# Substitutions in a minibinder against a universal stress protein

The surface covered by this 92-residue minibinder comprises a strand near the target's C-terminus, the loops at either end of it, and parts of nearby helices. The target is a universal stress protein from Haloferacales.

Target sequence: MSIQLSQTTNNHELFSRILVIATDDTDVTEAAETGVDVATGYGSSLHALYVVDTAEHWDMVVERREAYGEEAVETVASIGDAHDVSVTKHFRYGNPYKEAKAYIDDHNIELVVAPSPKYTGFDRLVNPTPLADRLSRSVDVPVLVVGPNK

Starting binder: MADDDRGIQIAVLDRRDGGSLRELARRARELERELKEDFGDPADVTVEVVERSPDDPFVIIRLGDTGRIVAEAPASHLADVAELLRRLFPRR

Structure prediction before any mutation:
């Protein structure tokens, strides 16, 4: 068999499309920096997504989430701009898990980067899992969860 | 705050049955050793193999016990994720 495929396994084909998911109540900065670092290393395009959770909430709560999401997505874009990485910003409404999974599928995302507090397997057995952890169980691409380094 | 001083953590894989899972566990231990060497003394690196289903082994790679970076991926991505992490944390 020829080695034609070996020349296409280089760095430029790995992680070509990277998604940074912004989430409520979590600083996106370290995840954005990680996503930008990966994008510069692999020549990737970077996506920033925030999903406004609209389930069973008052209009004032939705508006606050919109404000948080706009700021978070802009933070990713600003970090990208500082390192000459183009960031596609996207804003969706609905169920955060369903919309994020659809985005990953629709845009052929190859790596997901998410902010999160410290993750422990034991917490999954007792409490609902964070968005990123639930995604990692359902998508076939790597998920990097970047917590505070403190 | 003081640095996290948990030091080197080695994940003990609880799968000791046959076949490809045992080989994946061996590769995971080798990768863990290599990453600890790459990231210097004393890096808090663990590599775990878990099973989502009988045909879908899953790999969790942790750098730092505080959850600084946790990579979760299907085992088929093990080599690519390892290379990604080496790029994020270049050798000293």
């Amino acid at each position: 068999m020829s080695i034609q495929l070996s020349q296409t396994t280089n760095n430029h084909e790995l992680f070509s499309r990277i998604l940074v998911i912004a989430t409520d109540d979590t600083d996106v900065t370290e995840a954005a920096e990680t996503g930008v670092d990966v994008a510069t290393g692999y020549g990737s395009s970077l996506h920033a997504l925030y999903v406004v959770d609209t389930a069973e909430h008052w209009d004032m709560v939705v508006e606050r989430r919109e404000a948080y999401g706009e700021e978070a997505v802009e933070t990713v874009a600003s970090i990208g701009d500082a390192h000459d990485v183009s960031v596609t910003k996207h804003f969706r409404y609905g169920n955060p898990y369903k919309e994020a999974k659809a985005y990953i599928d629709d845009h052929n995302i190859e790596l997901v980067v998410a902010p999160s507090p410290k993750y422990t397997g034991f917490d999954r057995l007792v409490n609902p899992t964070p968005l990123a952890d639930r995604l990692s169980r359902s998508v076939d691409v790597p998920v990097l969860v970047v917590g505070p380094n403190k | 705050m003081a640095d996290d001083d948990r030091g080197i953590q080695i994940a003990v894989l609880d799968r000791r049955d046959g076949g490809s899972l045992r080989e994946l566990a061996r590769r995971a231990r080798e990768l863990e050793r290599e990453l600890k060497e790459d990231f210097g003394d004393p890096a808090d690196v663990t590599v775990e193999v878990v099973e989502r289903s009988p045909d879908d082994p899953f790999v969790i790679i942790r750098l730092g016990d505080t959850g600084r970076i946790v990579a979760e991926a299907p085992a088929s991505h093990l080599a690519d994720v390892a290379e990604l992490l080496r790029r994020l944390f270049p050798r000293r």

The binder's third strand pairs with the backbone of target Val143 and Val145, while its second helix rests against target Phe15, Val38 and Tyr42. All structures and outcomes here are computed predictions, untested by experiment. Each substitution is made in the working design, the best binder so far.

## p.Arg52Trp/p.Arg68Val

What does p.Arg52Trp/p.Arg68Val do to affinity for the target? It leaves predicted affinity about the same.

Binder Trp52 lies against target Arg137, replacing the arginine's hydrogen bond to that residue's backbone. In a binder loop, Val68 keeps the backbone bond to target Gly147 and the contact with Asn149. The binder shifts, and neither substitution is kept.

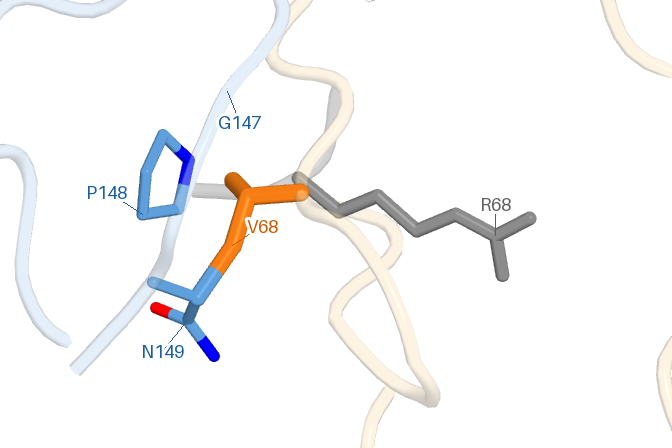
Binder p.Arg68Val, with the old side chain gray, the new one orange, and target Gly147, Pro148 and Asn149 blue. Dashes in these pictures mark polar contacts in a single prediction; a bond that most other predictions lack is treated as absent in the text.

## p.Arg68Met/p.His77Arg

What consequence does p.Arg68Met/p.His77Arg have for binding? Essentially none is predicted.

Binder Met68 loses contact with target Asn149 but still bonds to Gly147. In the binder's second helix, Arg77 does what histidine does, bonding to the backbone of target Asp140 and touching Pro142. Although the pose moves, these similar contacts may explain the tie. The starting binder stays.

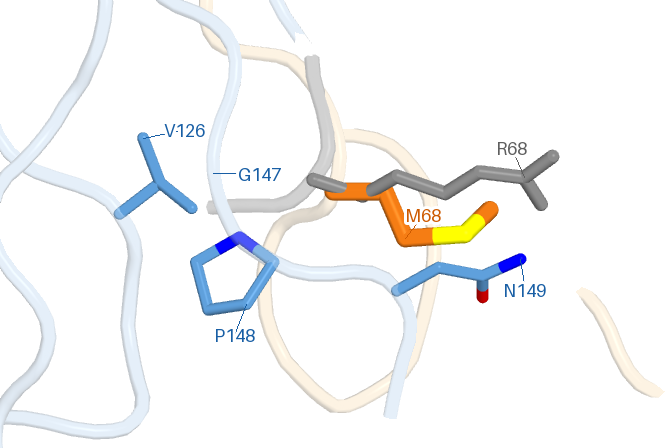
Binder p.Arg68Met with target Val126, Gly147 and Asn149.

## p.Phe58Gln/p.Arg68Ser

Does p.Phe58Gln/p.Arg68Ser make the binder bind better? No, modelled binding stays about the same.

Position 58, in the binder's second strand, only grazes target Ser136, with glutamine also brushing Arg137. Binder Ser68 gives up target Asn149, and binder Leu84 loses target Leu144. The bond from position 68 to target Gly147 persists, presumably because it needs only backbone atoms. Neither substitution is carried forward.

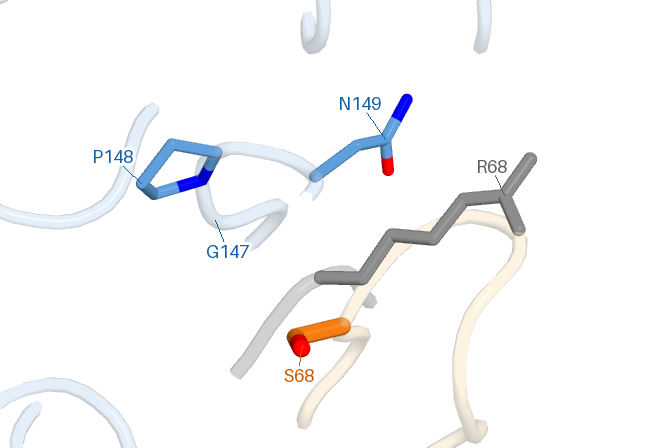
Binder p.Arg68Ser beside target Gly147, Pro148 and Asn149.

## p.Arg62Lys/p.Glu72Lys

What does p.Arg62Lys/p.Glu72Lys do to the binder's affinity? Nothing meaningful; computed affinity holds steady.

Glu72, in the binder's third strand, sits near the like charge of target Asp133. Lysine turns that into a salt bridge but loses a hydrogen bond to target Ser136. Binder position 62 makes no lasting target contact either way. Matching the charge appears insufficient, and the working design is unchanged.

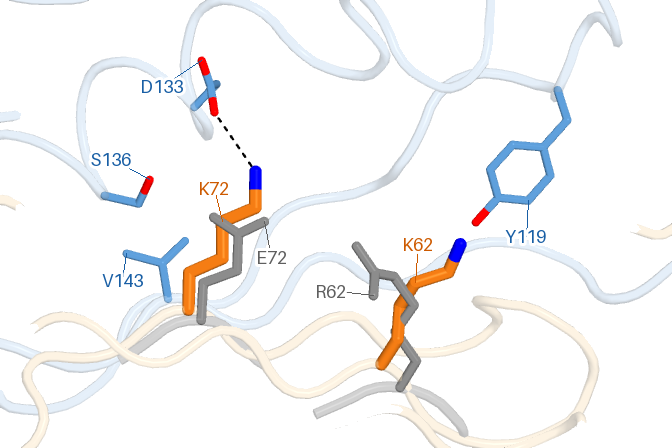
Binder p.Arg62Lys/p.Glu72Lys with target Asp133, Ser136 and Val143.

## p.Glu72Ile

Does p.Glu72Ile strengthen or weaken the complex? It is predicted to strengthen it.

Binder Ile72 keeps the contact with target Ser136 and the backbone bond to Val143, shedding both the repulsion from Asp133 and the hydrogen bond to Ser136. Binder Arg68 also loses target Asn149. Since lysine removes the repulsion too, without evident benefit, the gain may come from isoleucine's hydrophobic, beta-branched side chain, which suits a strand. Ile72 enters the working design.

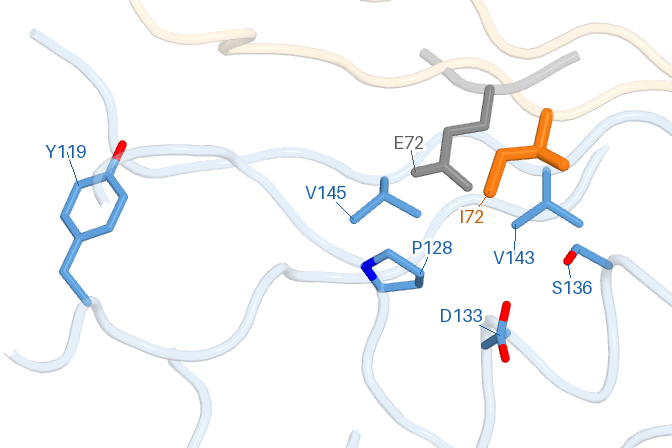
Binder p.Glu72Ile among target Tyr119, Pro128, Asp133, Ser136 and Val143.

## p.Ala71Ser/p.Ile72Gly

What does p.Ala71Ser/p.Ile72Gly do to affinity? It reduces predicted affinity.

In the working design, Ala71 lightly touches target Val143 and Leu144, and Ile72 rests on target Ser136. The variant cannot be placed reliably, so its contacts are unknown. Glycine may loosen the strand and remove packing, but serine could share the blame. Both are discarded.

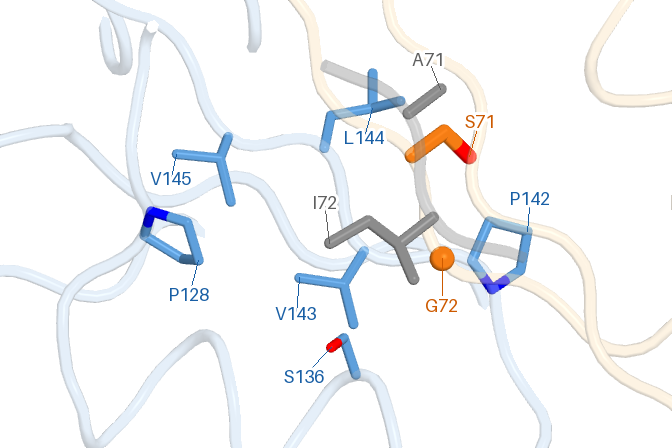
Binder p.Ala71Ser/p.Ile72Gly with target Ser136, Val143 and Leu144.

## p.Ser76Arg/p.His77Tyr

What consequence does p.Ser76Arg/p.His77Tyr have for binding? Predicted binding becomes much stronger.

In the binder's second helix, Ser76 has no stable target contact, whereas Arg76 reaches the backbone of target Asp140. Binder Tyr77 gives up histidine's bond to that backbone and lies against target Val141 as well as Pro142. The pair seems to divide the work, one hydrogen bonding and the other covering nonpolar surface, though neither can be credited alone. Both are kept.

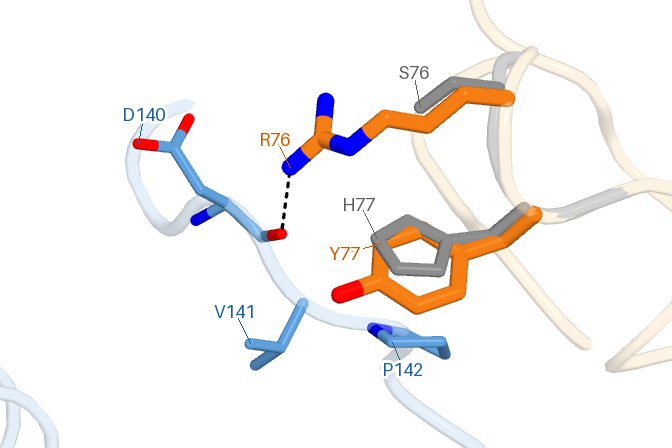
Binder p.Ser76Arg/p.His77Tyr beside target Asp140, Val141 and Pro142.

## p.Pro74Met/p.Glu83Asp

Does p.Pro74Met/p.Glu83Asp make the binder bind better? No, it is predicted to bind far worse.

Pro74, in the binder's third strand, sits against target Asp140 and Val141, while binder Glu83 only skims target Tyr42. The variant has no dependable pose. Losing proline's compact, rigid ring is a plausible cause, but this design does not separate the substitutions. Neither is kept.

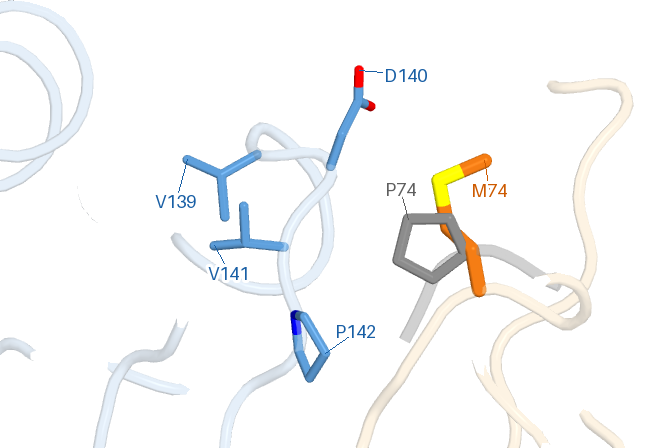
Binder p.Pro74Met with target Val139, Asp140, Val141 and Pro142.

## p.Arg68Val/p.Pro74Lys

What does p.Arg68Val/p.Pro74Lys do to the binder's affinity? It lowers computed affinity sharply.

Binder Lys74 trades proline's packing for a salt bridge to target Asp140, and binder Val68 keeps its backbone bond but loses target Pro148. The binder shifts: its Tyr77 replaces its Arg76 in bonding to the target's Asp140 backbone, and its Phe58 settles on target Ser136 and Arg137. The new contacts apparently cannot make up for the old fit. Val68 is tolerated in an earlier pair, so suspicion falls on Lys74. The working design stands.

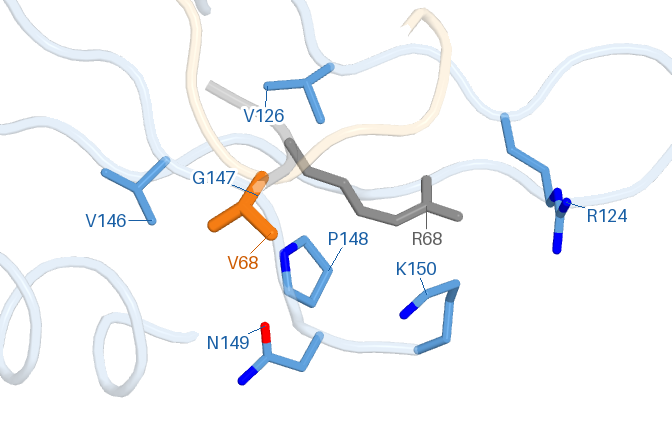
Binder p.Arg68Val among target Gly147, Pro148, Asn149 and Lys150.

## p.Ile72Pro

Does p.Ile72Pro strengthen or weaken the complex? It greatly weakens the modelled complex.

Binder Pro72 still touches target Ser136 and retains a backbone bond to Val143, now also leaning on it, but the pose changes. These contacts alone do not explain the loss. Proline lacks an amide hydrogen and restricts the backbone, so it probably distorts strand pairing. Ile72 stays.

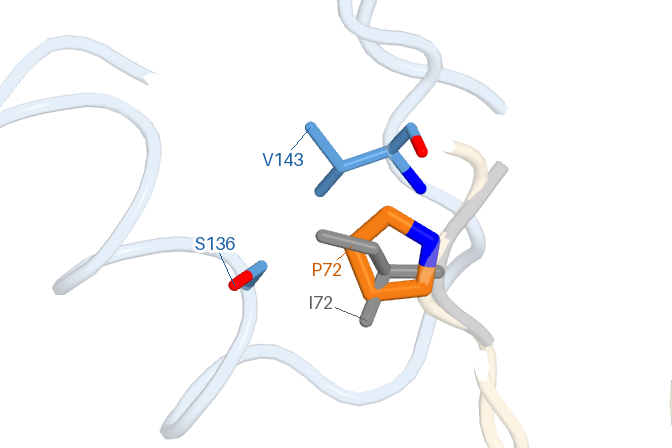
Binder p.Ile72Pro with target Ser136 and Val143.

## p.Ile72Leu/p.Leu84Arg

What does p.Ile72Leu/p.Leu84Arg do to affinity? It reduces predicted affinity severely.

Leu84, in the binder's second helix, occupies a hydrophobic patch formed by target Phe15, Val38, Tyr42, Leu111 and Leu144. A charged arginine probably fits poorly there, although no trustworthy pose shows this. Binder Leu72 also lacks isoleucine's beta branching and may contribute. Both are dropped.

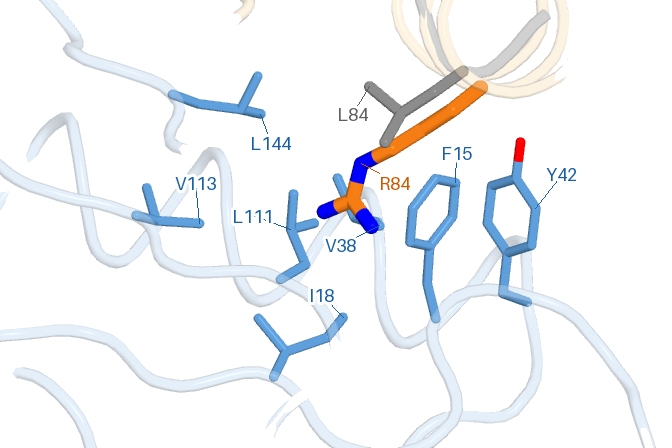
Binder p.Leu84Arg laid onto the earlier design's pose, with target Phe15, Val38, Tyr42, Leu111 and Leu144.

## p.Pro74Phe

What consequence does p.Pro74Phe have for binding? Binding is expected to become much weaker.

Binder Pro74 fits against target Asp140 and Val141, whereas the phenylalanine variant has no reliable placement. This substitution isolates the position. Together with the methionine and lysine designs, it suggests that proline's small size or fixed backbone matters more than hydrophobicity. Pro74 stays.

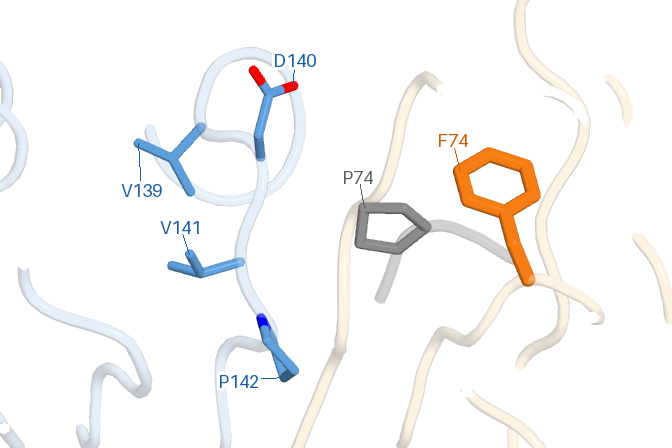
Binder p.Pro74Phe laid onto the earlier design's pose, beside target Asp140, Val141 and Pro142.

## p.Leu31Val/p.Ala79Leu

Does p.Leu31Val/p.Ala79Leu make the binder bind better? Yes, predicted binding goes up.

Position 31, in the binder's first helix, has no consistent target contact before or after. In its second helix, Leu79 just reaches target Gln7, whereas alanine has no steady partner. So faint a contact hardly explains the gain, and an effect on the binder's own packing is possible. Both join the working design.

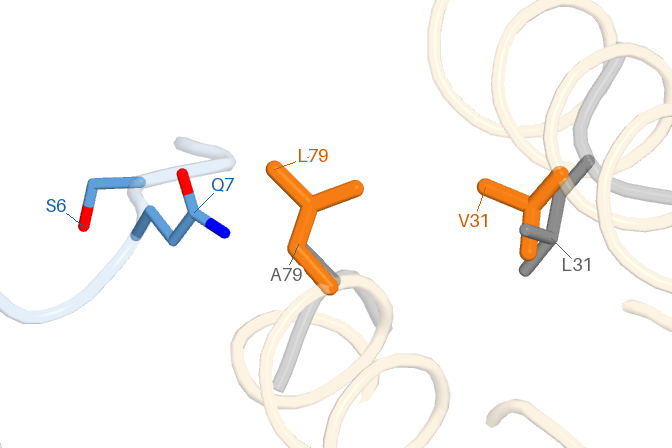
Binder p.Leu31Val/p.Ala79Leu with target Ser6 and Gln7.

## p.Asp65Pro/p.Ile72Pro

What does p.Asp65Pro/p.Ile72Pro do to the binder's affinity? It lowers computed affinity.

In a binder loop, Pro65 loses aspartate's glancing contacts with target Arg124 and Lys150. Binder Pro72 again touches target Ser136 and Val143 and keeps a backbone bond to the latter. Its earlier result alone makes the strand proline the likelier cause. Neither is adopted.

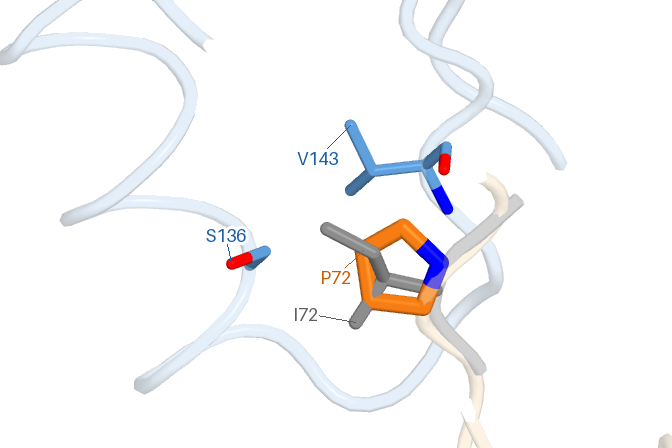
Binder p.Ile72Pro beside target Ser136 and Val143.

## p.Ser20Gly

Does p.Ser20Gly strengthen or weaken the complex? It is predicted to do neither.

Position 20, in the binder's first helix, makes no sustained target contact as serine or glycine, which probably explains the indifference. Ser20 stays.

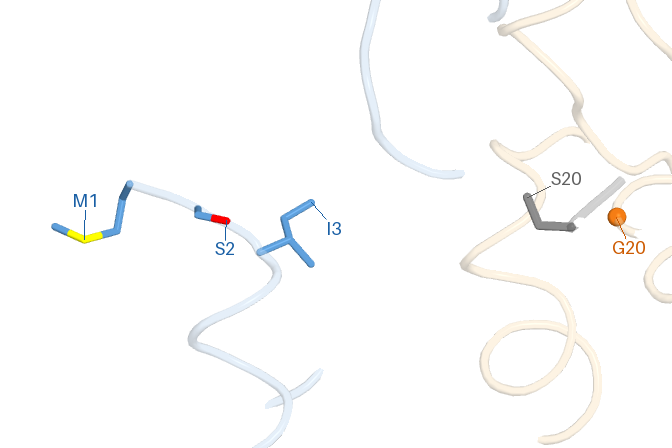
Binder p.Ser20Gly with target Met1, Ser2 and Ile3.

## The resulting binder

The best design carries p.Leu31Val/p.Glu72Ile/p.Ser76Arg/p.His77Tyr/p.Ala79Leu. It is predicted to bind far better than the starting binder, with a confidently modelled interface.

Final binder: MADDDRGIQIAVLDRRDGGSLRELARRAREVERELKEDFGDPADVTVEVVERSPDDPFVIIRLGDTGRIVAIAPARYLLDVAELLRRLFPRR

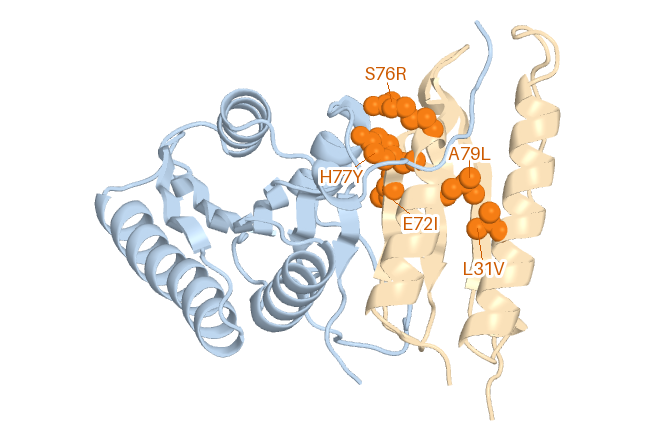
The whole final complex, with the target pale blue, the binder pale orange, and side chains that differ from the start as orange spheres.

## What this target wants from a binder

The predictions favor backbone pairing of binder positions 68, 70 and 72 with target Gly147, Val145 and Val143. Position 68 appears to accept varied side chains, while 72 does best with hydrophobic, beta-branched isoleucine.

Around the target loop from Asp140 to Pro142, they favor a compact binder Pro74 and the pair Arg76 and Tyr77. In the final model, that arginine adds a salt bridge to target Asp140, and the tyrosine touches target Phe15 and Pro142. Binder Leu84 and Leu88 supply nonpolar cover around target Val38. Binder Val31 and Leu79 are favored together, for unclear reasons.

The predictions argue against proline at binder position 72 and larger residues at 74. Less directly, since each is tested alongside another substitution, they disfavor glycine at 72 and arginine at 84. They also caution against trading a close fit for a new salt bridge.